Reading the interface of a minibinder for ribosome-recycling factor

The starting design is a 66-residue minibinder whose two helices, joined by a loop, lie against a mostly helical, acidic face of bacterial ribosome-recycling factor. All the structures and binding effects described here come from calculation, with nothing measured at the bench.

Target sequence: MLEDALKDLKENQAKAIEAFKKELSRVRTGRANLAVLEPVRVTYYGSKVPLNQVASLAVQDARLIVVKPWDRSLIPEIEKAVNMAEIGLTPQSDGEVVRLPVPALTEERRKELVKSTRKMAEDARVRLRNIRRESNEFIKELKDASEISEDDMKRGLDRVQKETDEAIKSVDAIQAAKEKEILEV

Starting binder sequence: MLSREERRRERERRRLIKLQKVIQKLMKKFKERAKEEGGPSAEDYPSYRFMKRVLERLFREYRAVQ

On the binder's first helix, Arg15, Lys25 and Arg33 form salt bridges with the target's Glu147, Glu141 and Glu137, respectively. Between them, Leu19, Val22, Ile23, Leu26 and Phe30 make a nonpolar stripe covering target Glu147, Glu141, Phe138 and Glu134. The second helix sets Phe50 against target Phe138 and pairs Arg53 and Arg57 with target Asp8 and Asp4. This design is the current lead until a mutation outranks it.

Trial 1 is F50Y. What does a hydroxyl on this second-helix ring do?

Prediction: The variant ranks worse. Binder Phe50 nestles among target Asp4, Ala5, Asp8 and Phe138, whereas the tyrosine version cannot be placed reliably. The site may have little room for an added polar group.

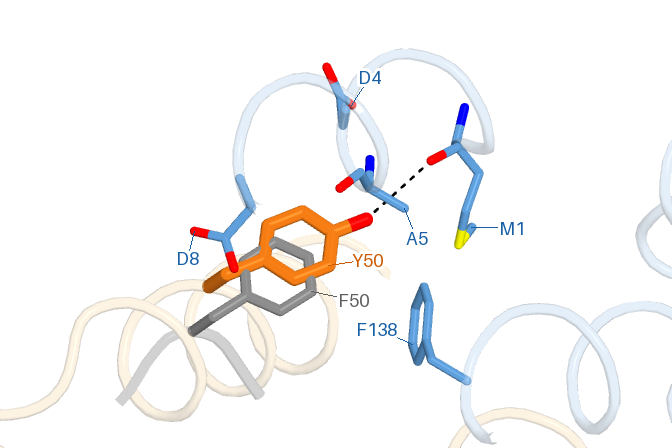
F50Y, with the old side chain gray, the new one orange, and target Met1, Asp4, Ala5, Asp8 and Phe138 blue. Throughout, dashed lines are the polar contacts of just the one model drawn; the description keeps to bonds found in a majority of the models.

Trial 2, V22F, enlarges a residue in the first helix's stripe. How does a ring compare with valine?

Prediction: It comes out behind. Binder Val22 rests on target Glu141, and with phenylalanine the pose becomes uncertain. Crowding between the helices is a plausible cause.

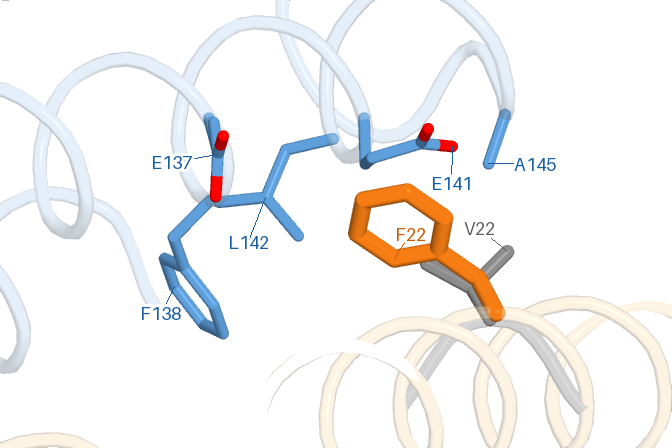
V22F laid onto the earlier pose, near target Phe138, Glu141 and Leu142.

What happens in trial 3, when R33E reverses a charge farther along that helix?

Prediction: The design ranks worse. Binder Arg33 pairs with target Glu137 while lying against the like-charged target Arg133. The variant has no dependable pose, but repulsion from target Glu134 and Glu137 could outweigh any attraction to Arg133.

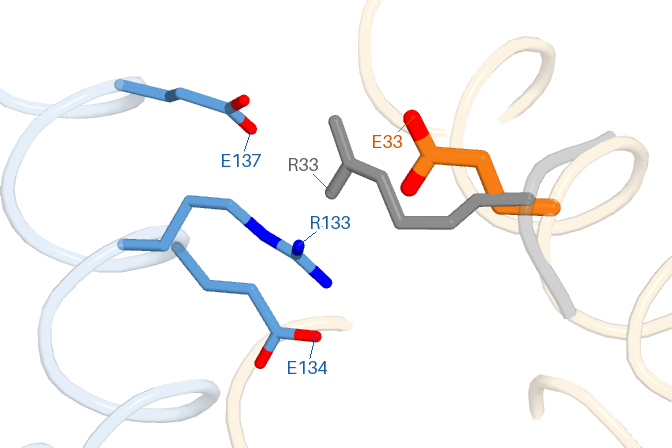
R33E overlaid on the earlier pose, with target Arg133, Glu134 and Glu137.

Trial 4 is E37I. Does it matter if an acid near the end of the first helix turns nonpolar?

Prediction: Yes, the mutation falls behind the current lead. Binder Glu37 has no lasting contact with the target here, and the variant's placement is unclear, so the contacts leave this unexplained.

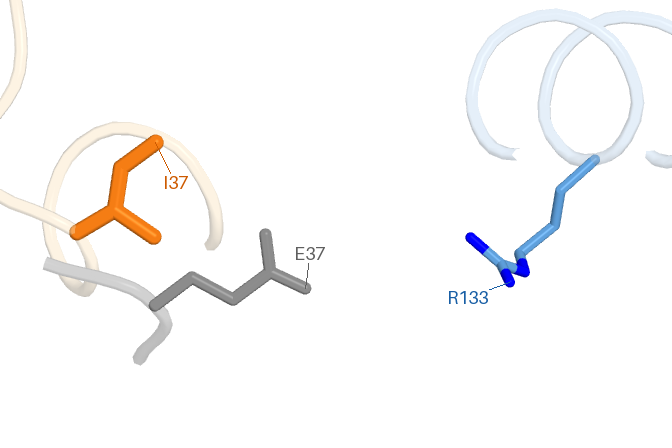
E37I beside target Arg133.

In trial 5, L58F puts a ring on the second helix at the edge of the interface. Where does it rank?

Prediction: Worse than the current lead. Binder Leu58 only grazes target Met1. A larger side chain could in principle reach farther, but no trustworthy pose emerges to show what it does.

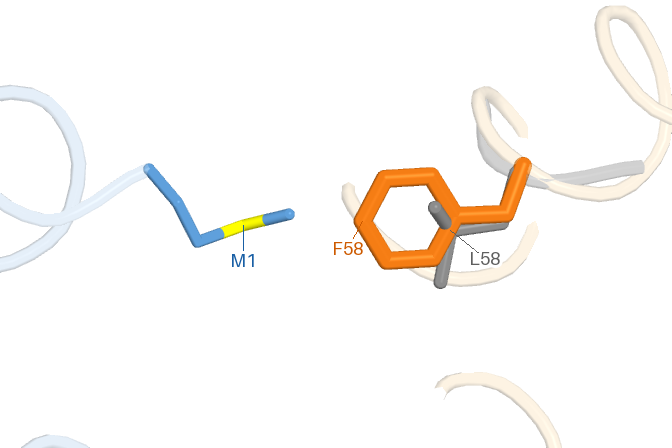
L58F superimposed on the earlier pose, next to target Met1.

Trial 6, F50E, exchanges a ring for an acid. How does the site respond?

Prediction: Glutamate comes out behind, and the starting design remains the current lead. The packing of binder Phe50 gives way to an unsettled pose. A negative charge probably sits poorly by target Asp4 and Asp8, and together with F50Y this suggests a preference for a wholly nonpolar ring.

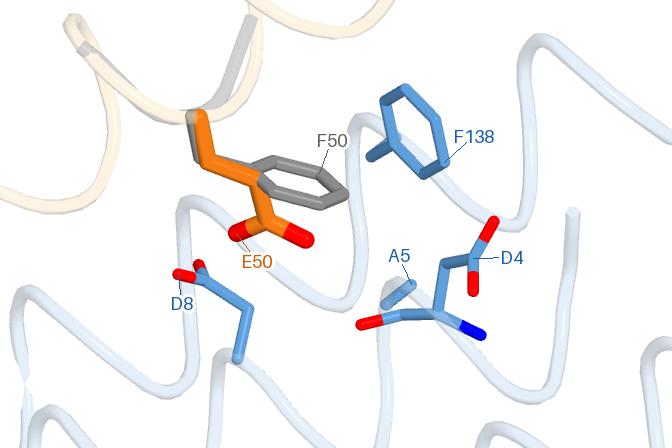
F50E laid onto the earlier pose, among target Asp4, Ala5, Asp8 and Phe138.

Trial 7 is K18R, on the first helix. Is one positive side chain the same as another?

Prediction: Arginine ranks better, and K18R is carried forward. Binder Lys18 simply leans on target Ala145, while Arg18 hydrogen-bonds to that residue's backbone and forms a salt bridge with target Glu147. Binder Lys29 also pairs with target Glu137. Arginine's broad, hydrogen-donating tip may help in this setting, though the gain need not arise at position 18 itself.

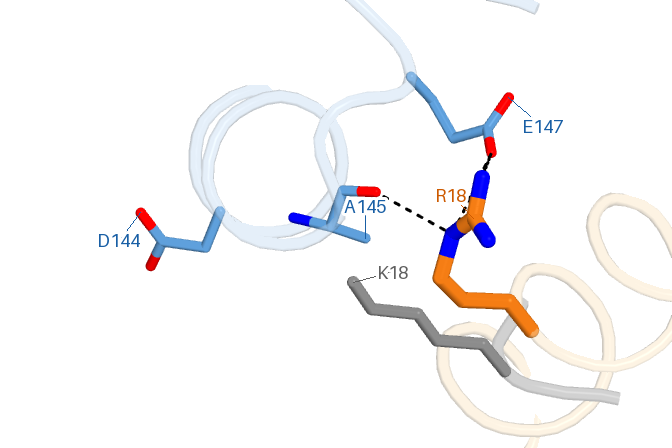
K18R with target Asp144, Ala145 and Glu147.

What follows in trial 8, when G39F replaces a glycine in the binder's loop?

Prediction: The variant comes out far ahead and becomes the current lead. Neither residue keeps contact with the target. Elsewhere, target Glu134 gains a salt bridge from binder Arg33, plus a hydrogen bond and packing from binder Tyr45. Meanwhile target Glu147 loses its bridge to Arg18 and its packing with Arg15, and binder Leu26 comes off target Glu137. Phenylalanine is less flexible than glycine, so it may act indirectly, shaping the loop that presents Tyr45.

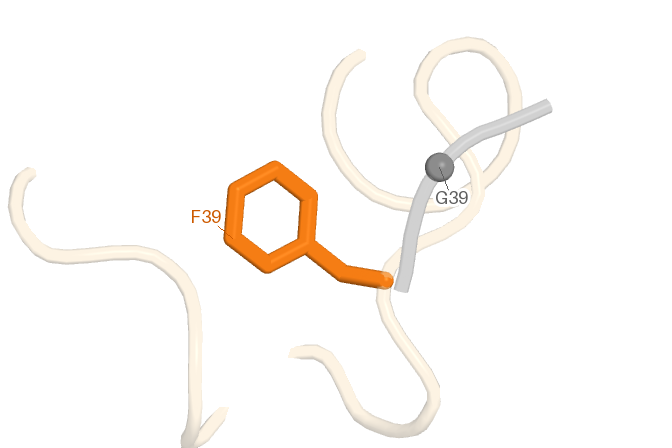
G39F, with no target residue near enough to be drawn.

Trial 9, L19Y, brings a larger, polar ring into the first helix's stripe. What is the effect?

Prediction: It ranks worse. Binder Leu19 lies against target Glu147, whereas Tyr19 touches target Met1 and Leu142 and hydrogen-bonds to Asp4. Other pairings shift: binder Arg18 leaves the Ala145 backbone and replaces Arg15 as the partner of Glu147, and Lys29 moves from target Glu137 to Glu141. The new contacts apparently do not pay for that rearrangement.

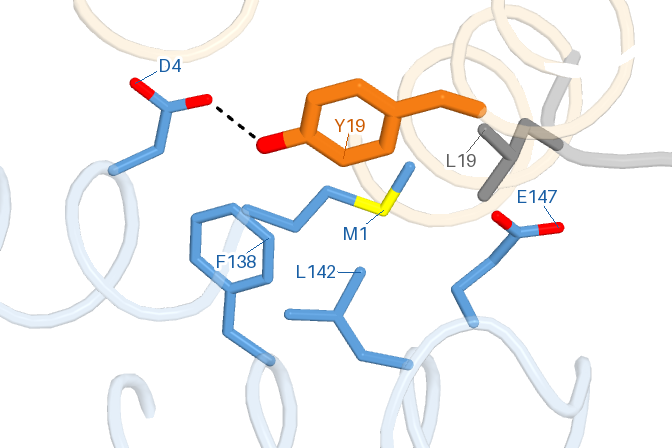
L19Y among target Met1, Asp4, Phe138, Leu142 and Glu147.

Trial 10 is R18E. What does reversing this charge do?

Prediction: The ranking is about level, and the current lead keeps Arg18. Glutamate gives up the hydrogen bond to the backbone of target Ala145 and finds no steady partner, while binder Arg15 regains packing against target Glu147. Position 18 seems to matter little in this background, where its salt bridge is already gone.

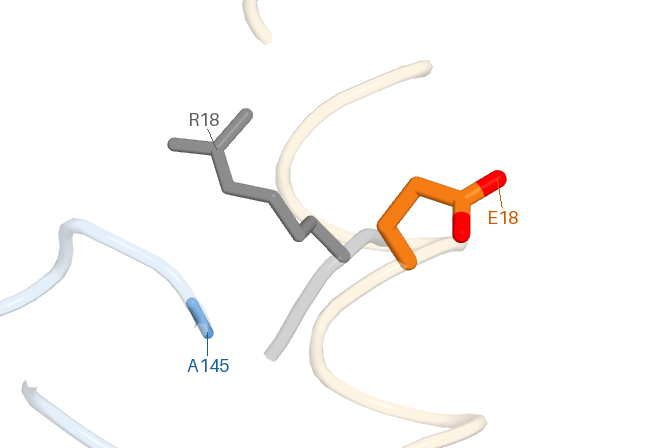
R18E next to target Ala145.

In trial 11, R15N places a short, neutral amide on the first helix. How does it fare?

Prediction: It comes out far behind. Binder Arg15 forms a salt bridge with target Glu147, which Asn15 scarcely reaches. Binder Arg18 takes up that pairing and Lys25 settles against target Glu141, while Ser47 loses its packing with target Glu134. The substitute bridge appears insufficient.

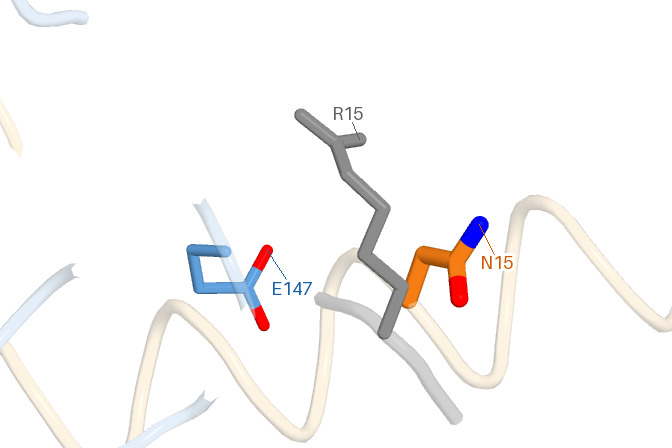
R15N beside target Glu147.

And what of a nonpolar side chain there, R15L, in trial 12?

Prediction: Leucine also ranks far worse. It only brushes target Glu147, and binder Arg18 again steps in, this time releasing the backbone of target Ala145. Since polar and nonpolar replacements both fall so far, arginine's charge and reach are probably what count.

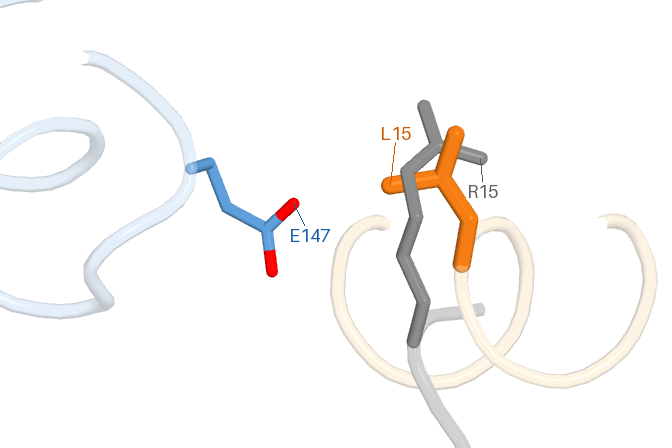
R15L beside target Glu147.

Trial 13, F30E, makes one end of the nonpolar stripe acidic. Which way does the ranking move?

Prediction: The variant lands far behind the current lead. Like Phe30, binder Glu30 lies against target Glu134, but it brings negative charge close to both Glu134 and Glu137. The bridge from binder Arg33 to Glu134 also disappears. Repulsion likely adds to the cost of losing the ring.

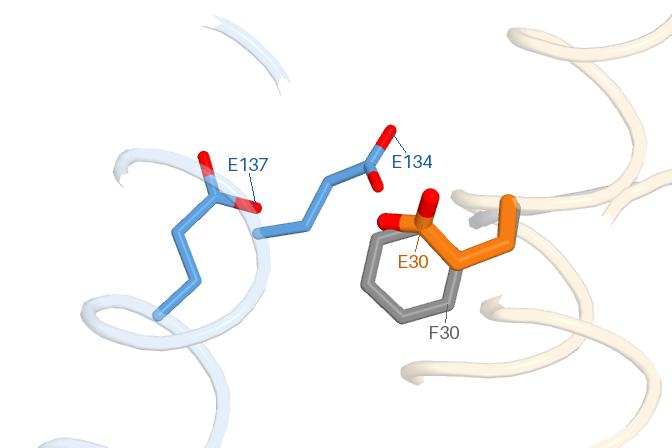
F30E with target Glu134 and Glu137.

Trial 14 is R33N. What does a neutral amide do among the target's mixed charges?

Prediction: It ranks better, and R33N joins the current lead. Binder Arg33 bridges to target Glu134 and Glu137 but sits near target Arg133. Asn33 hydrogen-bonds to Glu134 without that like-charge approach. Binder Glu37 now engages target Arg127 and Asn130, and Lys29 rests against Glu137, although Arg18 loses its backbone bond and Ser47 its packing on Glu134. Taken with R33E, tested on an earlier design, this suggests that either charge meets repulsion here, which a neutral side chain escapes.

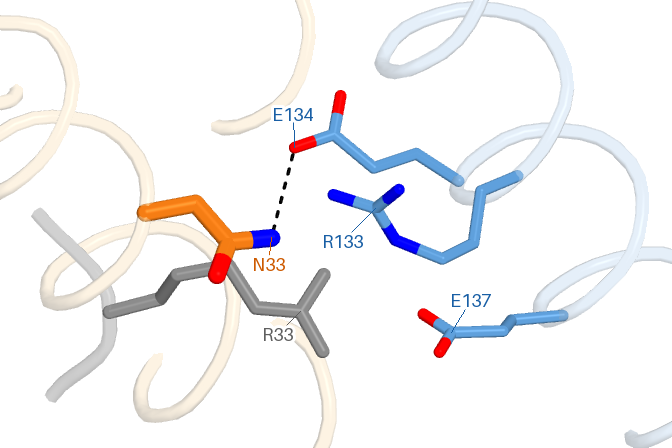
R33N with target Arg133, Glu134 and Glu137.

Trial 15, F30P, swaps an aromatic ring for proline within the first helix. What results?

Prediction: A far worse ranking. Binder Phe30 covers target Glu134, while the proline variant yields no reliable pose. Proline lacks the backbone hydrogen that a helix uses, so it may distort the helix as well as remove the aromatic surface.

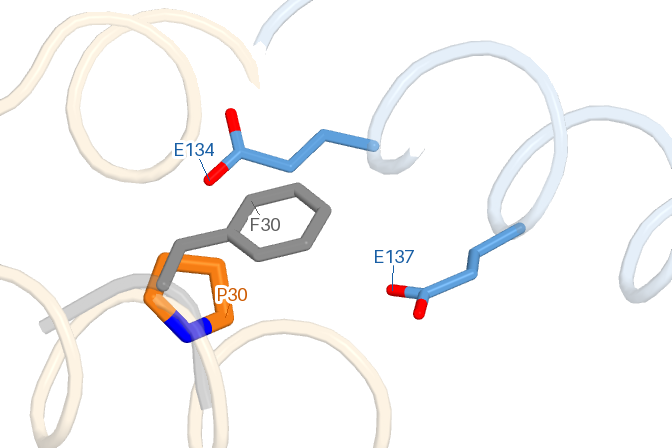
F30P near target Glu134 and Glu137.

The best design overall carries K18R, G39F and R33N. It comes out far ahead of the start in the prediction, with a confidently modelled interface.

Final binder sequence: MLSREERRRERERRRLIRLQKVIQKLMKKFKENAKEEGFPSAEDYPSYRFMKRVLERLFREYRAVQ

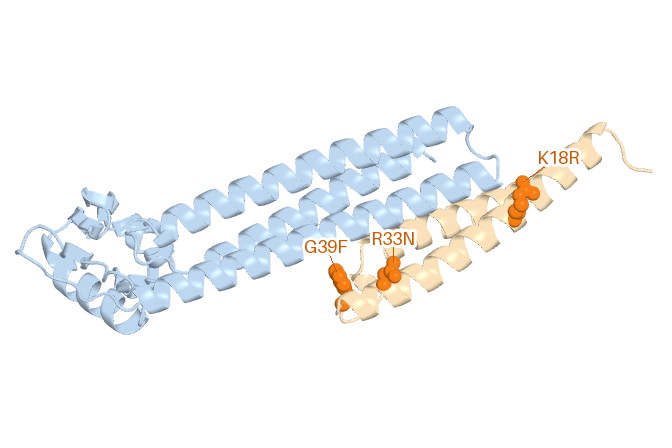
The whole final complex, with the target pale blue, the binder pale orange and the side chains changed by K18R, G39F and R33N as orange spheres.

So what does this target want from a binder? The predictions favor a nonpolar center bordered by long, positive side chains. Binder Ile23, Leu26, Phe50 and Met51 gather around target Phe138, and among the residues tried, phenylalanine is preferred at 30 and 50, valine at 22 and leucine at 19. At the border, binder Arg15 paired with target Glu147 has the clearest support. Lys25, Lys29, Arg53 and Arg57 also meet target acids, though no trial tests them.

Around target Glu134, the predictions favor a neutral hydrogen-bonding residue at binder position 33, glutamate at 37 facing target Arg127, and phenylalanine over glycine at 39, in the loop that carries Tyr45 to the interface. They disfavor acids at binder positions 30, 33 and 50, larger rings at 19, 22 and 58, proline at 30, and the loss of the long, charged side chain at 15.